Q: The target is the polymerase beta nucleotidyltransferase domain-containing protein from a Spirochaetota bacterium.

Target sequence: MKRLTPYEETVIRSFIEYFSSFSMIGSIVLYGSRSKGISNEYSDVDIAVVVDKVSHVKDIEKKIEEWNISKSPEILIHFLVINEDGLHKTEIGREILKGDILWSKQHRVQTTSST

Starting minibinder: NDKLSKEELREMLRIMKEVSEELKKEGSGLVVEFEVDENGEPVPKRVKGTLREAREFFRIVQRRLGTPRQRKALVRLKKKVMAELLEQENQ

In silico complex, binder last:
């Protein structure tokens, strides 16, 4: 079941490749209608970027907008930057936790399971 | 093609005005005033606020737009607004 168009996948892969090198970013998550499989080509693409501390939220938001301007993708991606505390203590955080983890620094250990 | 019809443009401007007023009532400090350039494209006239405030505005507007041409026009407008806000922060 395709959640994203091929173009959207290409854009998002480029985003992950760039931002996964940032030490304060712990995960990148697709949530909302695209994650639930109830979307079409024109639905929102909701991406959460989870950072370790609230103090990094503003800087990462700025870098995301710089990236978006530089790459100029022809799709609207809604980026939400949230710290780990907000992820677990807010309603939007709970929605993100139900989403599809596209990249995770910590959860790579889980996905390399020997089972 | 990608050019907005007059009806699409009018509806887009109406939606953006409504969303701006709703967010203002919720405490947003965002100021976004728009005009239309010689190509029929909405462009920013005056922009003030945080990147987060602007991002929330565009997220809500996007969900209310009805046509692909309106969505593409919103992408172009968002880029211009965000670029201006980023420039203001870099002073």
């Amino acid at each position: 079941m395709k959640r994203l168009t091929p173009y959207e996948e290409t854009v998002i892969r480029s985003f992950i490749e760039y931002f996964s090198s940032f030490s304060m970013i712990g995960s990148i998550v697709l949530y909302g209608s695209r994650s639930k499989g109830i979307s079409n080509e024109y639905s929102d693409v909701d991406i959460a970027v989870v950072v370790d501390k609230v103090s990094h939220v503003k800087d990462i938001e700025k870098k995301i907008e710089e990236w978006n301007i530089s790459k100029s993708p022809e799709i609207l991606i809604h980026f939400l930057v949230i710290n780990e505390d907000g992820l677990h203590k807010t309603e939007i955080g709970r929605e993100i936790l139900k989403g599809d983890i596209l990249w995770s620094k910590q959860h790579r250990v889980q996905t390399t399971s020997s089972t | 093609n990608d050019k907005l019809s007059k009806e699409e443009l009018r509806e887009m401007l109406r939606i953006m005005k409504e969303v701006s007023e709703e967010l203002k009532k919720e405490g947003s400090g965002l100021v976004v005033e728009f005009e239309v350039d010689e190509n029929g494209e909405p462009v920013p006239k005056r922009v003030k606020g945080t990147l987060r405030e602007a991002r929330e505005f565009f997220r809500i507007v996007q969900r209310r737009l009805g046509t692909p041409r309106q969505r593409k026009a919103l992408v172009r407008l968002k880029k211009k607004v965000m670029a201006e806000l980023l420039e203001q922060e870099n002073q």

A: All structures and binding outcomes here are computed predictions, not experimental measurements.

Q: What does p.Leu51Asp + p.Glu89Gln do to the binder?

A: It is predicted to impair binding. Binder Leu51, in helix 2, rests against target Lys62 and Glu65, while binder Glu89, in helix 3, only grazes that lysine. The variant cannot be placed reliably, but aspartate plausibly sacrifices nonpolar packing and repels target Glu65.

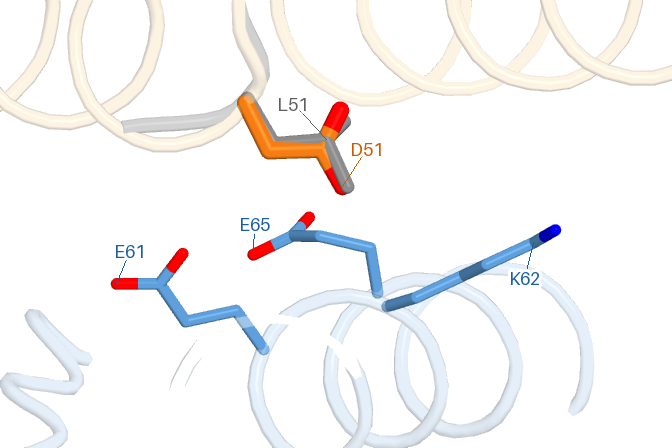
Mutation p.Leu51Asp overlaid on the earlier pose near target Glu61, Lys62 and Glu65, with the old side chain gray, the new orange and target residues blue. Only one of the repeated predictions is pictured each time, with dashes for its possible hydrogen bonds; the text follows the consensus of the predictions, so the two can differ.

Q: What about p.Gln62Tyr?

A: This is a better predicted binder and becomes the template for further mutations. In helix 2, binder Gln62 hydrogen-bonds to target Asp44 and touches target Leu76. Tyrosine loses the bond but keeps the leucine contact, suggesting that an aromatic ring suits this hydrophobic spot.

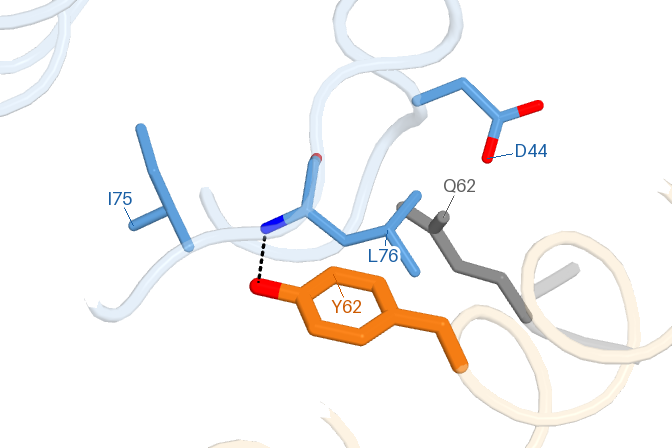
Mutation p.Gln62Tyr beside target Asp44, Ile75 and Leu76.

Q: How does p.Arg63Glu + p.Lys78Leu fare?

A: It is predicted to diminish binding sharply, leaving no dependable pose. Binder Arg63 forms a salt bridge with target Asp44, which glutamate would probably repel. Binder Lys78 lightly brushes target Glu65, Asn68 and Leu76, and losing its charge may also hurt.

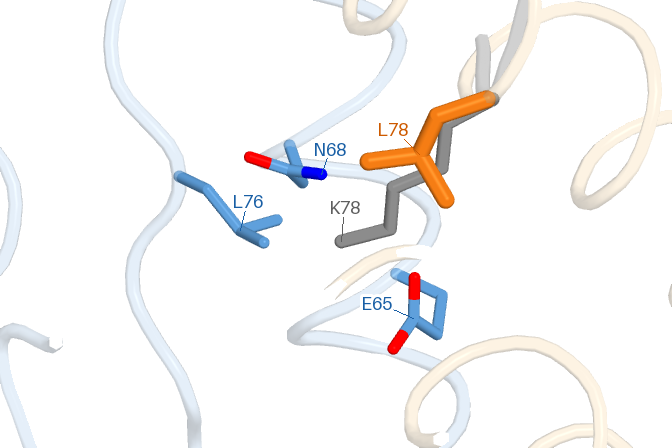
Mutation p.Lys78Leu near target Glu65, Asn68 and Leu76.

Q: And p.Arg71Lys + p.Lys78Ile?

A: That is a far poorer predicted binder, of uncertain placement. Both helix 3 residues touch the target only lightly in the template, Arg71 at target Tyr42, so the contacts do little to explain the loss.

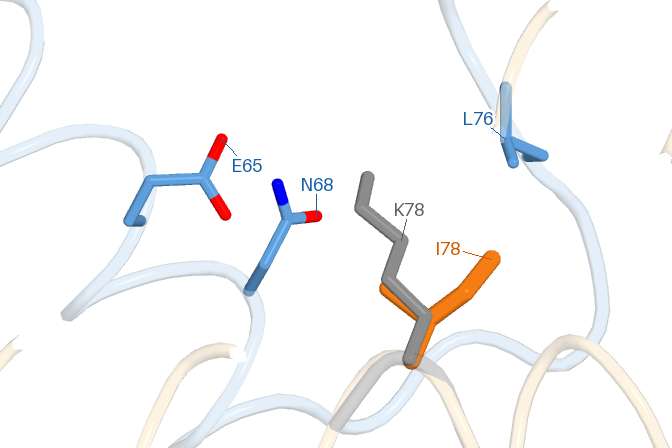
Mutation p.Lys78Ile overlaid on the earlier pose near target Glu65, Asn68 and Leu76.

Q: What happens with p.Leu51Arg + p.Glu89Asp?

A: It is predicted to impair binding severely, and no convincing complex emerges. Variants with either charge at binder position 51 now fare poorly. Leucine may fit best against the nonpolar stems of target Lys62 and Glu65, although both variants also alter binder Glu89.

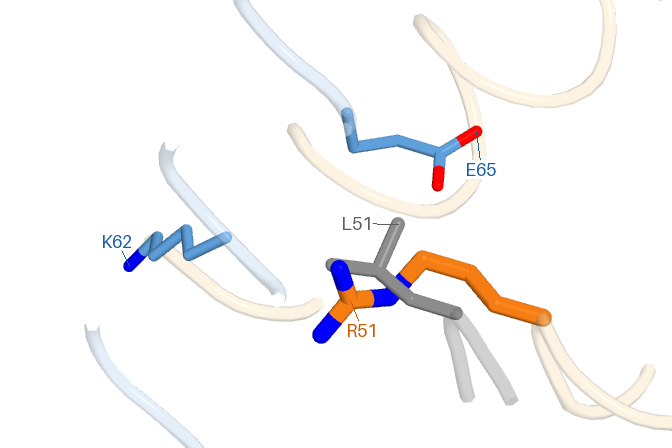
Mutation p.Leu51Arg beside target Lys62 and Glu65.

Q: What does p.Arg71Ile do alone?

A: It is predicted to diminish binding greatly, with no reliable pose. Binder Arg71 therefore matters more than its faint contact with target Tyr42 suggests. Perhaps short, branched isoleucine cannot lie against that ring as arginine's flat, polar tip can.

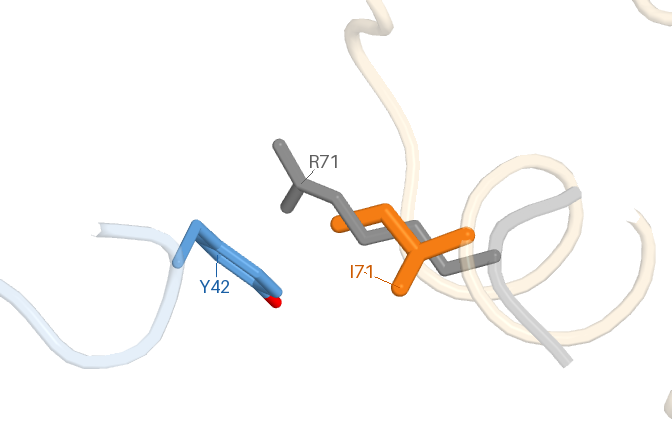
Mutation p.Arg71Ile beside target Tyr42.

Q: How about p.Arg55Val + p.Phe58Leu?

A: This helix 2 variant is a poorer predicted binder. Binder Arg55 forms salt bridges with target Glu61 and Glu65, whereas valine merely skims target Glu65 and His78. Binder position 58 loses its light touch on target Leu76, and binder Leu51 comes off target Glu65. Either mutation could be responsible.

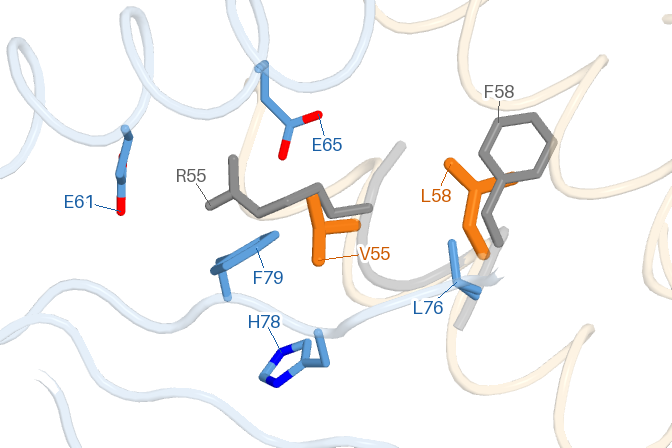
Mutations p.Arg55Val + p.Phe58Leu among target Glu61, Glu65, Leu76, His78 and Phe79.

Q: And p.Glu35Val + p.Arg55Ser?

A: The pair is predicted to boost binding greatly, and both mutations join the template. Binder position 35, on a strand, has no stable target contact before or after. Binder Ser55 gives up the salt bridges and just grazes target His78 and Phe79, but binder Arg52 gains a hydrogen bond to the backbone of target Val81. A small polar residue may let helix 2 settle against that target strand in a way branched valine does not.

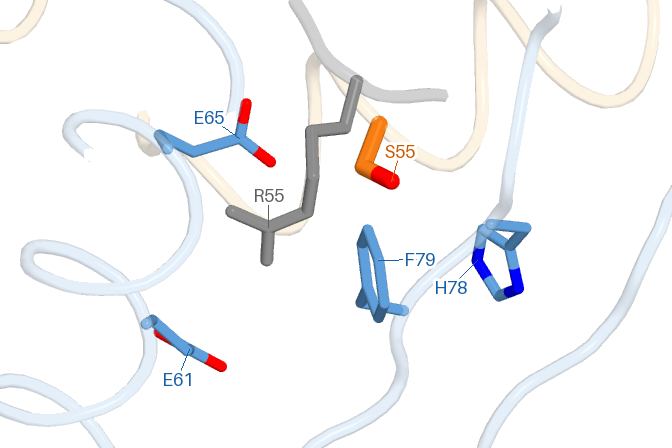
Mutation p.Arg55Ser near target Glu61, Glu65, His78 and Phe79.

Q: What comes of p.Gly29Lys + p.Lys78Arg?

A: It is predicted to improve binding and becomes the template. Binder Arg78 keeps lysine's packing against target Leu76 and adds a salt bridge to target Glu65, plausibly through its longer reach. Binder loop position 29 makes no lasting contact either way, though its contribution cannot be excluded.

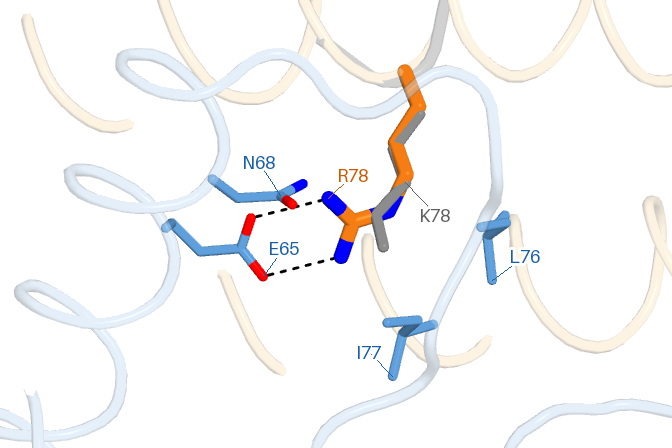
Mutation p.Lys78Arg near target Glu65, Asn68, Leu76 and Ile77.

Q: What about p.Phe34Val + p.Arg71His?

A: Predicted binding is essentially unchanged, so the template stays. Binder strand position 34 is off the interface, and His71 touches target Tyr42 more lightly than arginine. Target Asp44 loses a salt bridge with binder Arg59 but gains contact with binder Tyr62, while binder Arg63 adds a bridge to target Asp46. These shifts may cancel, and flat, polar histidine may replace arginine better than isoleucine does.

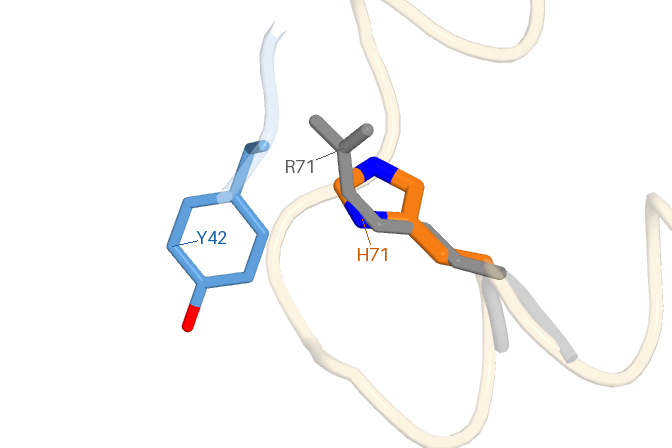
Mutation p.Arg71His beside target Tyr42.

Q: How does p.Lys3Glu + p.Arg59Thr turn out?

A: It is predicted to diminish binding. Binder Thr59 still meets target His78 but lacks arginine's salt bridge to target Asp44, and binder Arg52 loses its bond to target Val81. These losses seem likelier causes than binder position 3, in a loop without persistent target contact.

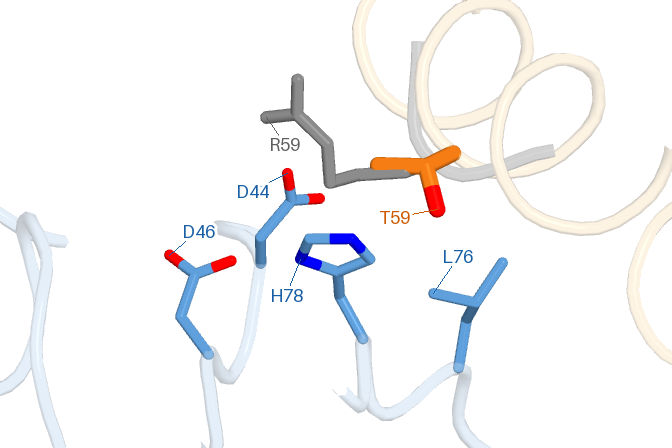
Mutation p.Arg59Thr near target Asp44, Asp46, Leu76 and His78.

Q: And p.Arg52His + p.Leu86Tyr?

A: This is a much poorer predicted binder, with no trustworthy pose. Histidine probably cannot reproduce binder Arg52's salt bridge to target Glu61 and bond to target Val81. Tyrosine may also crowd target Lys62, Glu65 and Glu66, where binder Leu86 nestles.

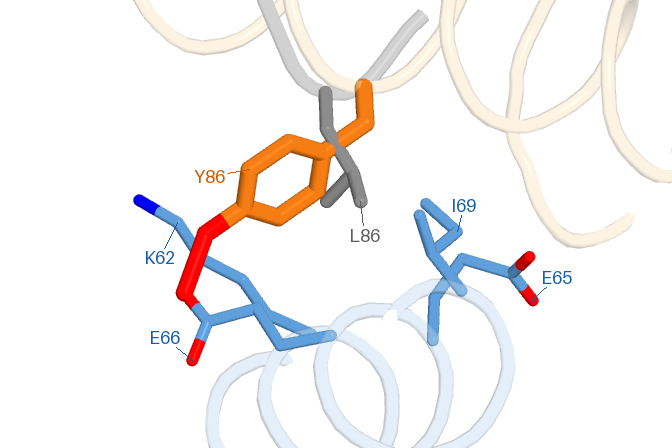
Mutation p.Leu86Tyr near target Lys62, Glu65, Glu66 and Ile69.

Q: What does the reversion p.Ser55Arg do?

A: It is predicted to impair binding. Arginine regains a salt bridge with target Glu61, but binder Arg52 loses its bond to target Val81, and binder Leu51 its packing against target Glu65. This isolates position 55, where bulk seems to cost the neighbours more than the bridge repays.

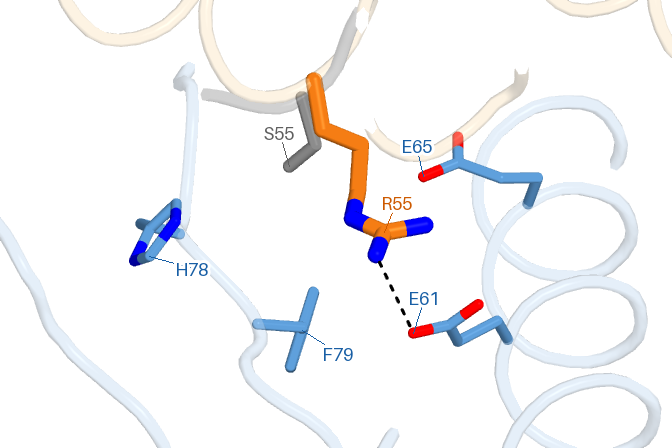
Mutation p.Ser55Arg near target Glu61, Glu65, His78 and Phe79.

Q: How about p.Val75Tyr + p.Met82Asp?

A: This helix 3 pair is predicted to diminish binding steeply, and its placement is uncertain. Binder Val75 sits against the target loop at Glu74, Ile75 and Leu76, where tyrosine may be too large. Binder Met82 lies against target Glu65, which would probably repel aspartate.

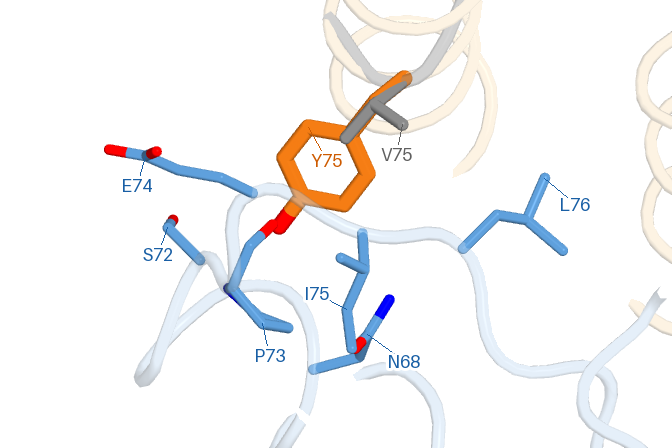
Mutation p.Val75Tyr overlaid on the earlier pose near target Glu74, Ile75 and Leu76.

Q: What follows from p.Phe58Leu + p.Arg63Tyr?

A: The result is a far poorer predicted binder. Binder position 58 still brushes target Leu76, but Tyr63 only skims target Tyr42 and Asp44, and binder Val75 comes off target Leu76. Losing the salt bridge to target Asp44 is a plausible cause, though binder Leu58 also appears in an earlier poorer variant.

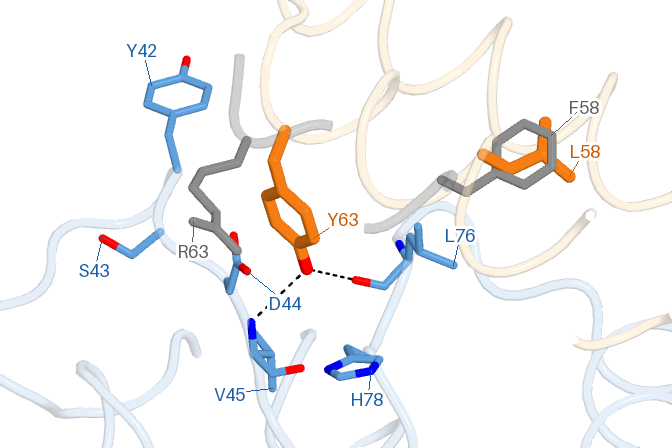
Mutations p.Phe58Leu + p.Arg63Tyr near target Tyr42, Asp44, Leu76 and His78.

Q: And p.Arg76Lys + p.Arg78Tyr?

A: It is predicted to impair binding greatly. Binder position 76 has no stable target contact. Binder Tyr78 trades the salt bridge for hydrogen bonds to target Glu65 and Asn68, while binder Tyr62 gains contact with target Ile75 and a bond to the backbone of target Leu76. However, binder Leu51, Arg52 and Val75 lose their respective holds on target Glu65, Val81 and Leu76, suggesting that the new bonds come at the expense of overall fit.

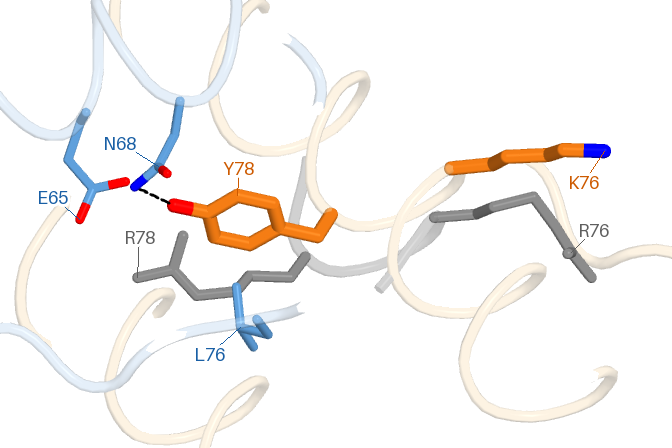
Mutations p.Arg76Lys + p.Arg78Tyr with target Glu65, Asn68 and Leu76.

Q: What about p.Leu51Val + p.Arg78Lys?

A: It is a much poorer predicted binder, despite the conservative chemistry. Binder Val51 touches target Glu65 but no longer Lys62. Binder Lys78 stays against target Leu76 but lacks the bridge to target Glu65. Reach may matter at both positions.

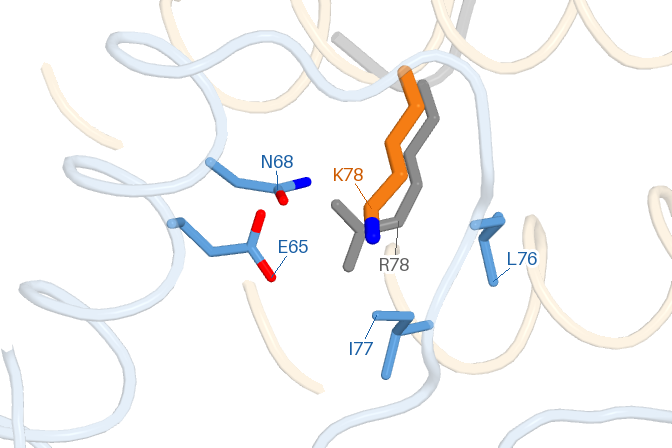
Mutation p.Arg78Lys near target Glu65, Asn68, Leu76 and Ile77.

Q: Which design comes out best overall?

A: The template carrying p.Gly29Lys + p.Glu35Val + p.Arg55Ser + p.Gln62Tyr + p.Lys78Arg. It is a far better predicted binder than the start, with a confidently modelled interface.

Its sequence: NDKLSKEELREMLRIMKEVSEELKKEGSKLVVEFVVDENGEPVPKRVKGTLREASEFFRIVYRRLGTPRQRKALVRLRKKVMAELLEQENQ

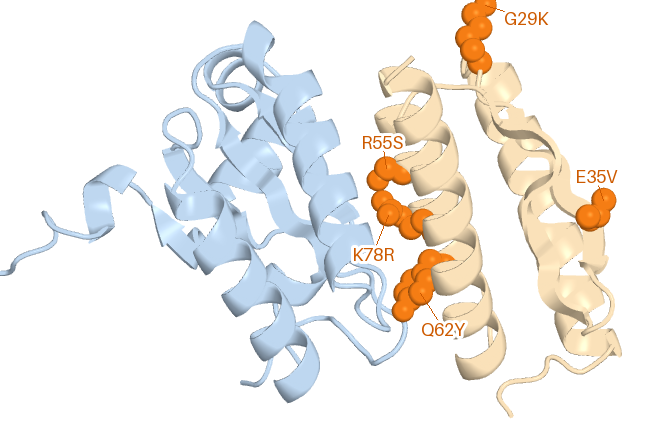
The final complex, with the target pale blue, the binder pale orange and side chains that differ from the start as orange spheres.

Q: What does this target want from a binder?

A: The predictions favor arginines facing its acidic residues: binder Arg52 at target Glu61, binder Arg59 and Arg63 at target Asp44, and binder Arg78 at target Glu65. Nonpolar binder Leu51, Met82 and Leu86 cover the target helix, while binder Tyr62 and Val75 meet target Leu76. Binder position 71 appears to suit a flat, polar group beside target Tyr42. Binder position 55 does best with small serine, which seems to let Arg52 reach the target backbone.

The predictions disfavor isoleucine at binder position 71 and arginine at 55. Less certainly, since these mutations come in pairs, they discourage replacing the bridging arginines, putting charge at binder positions 51 or 82, shortening 51, or adding bulk at 75 or 86.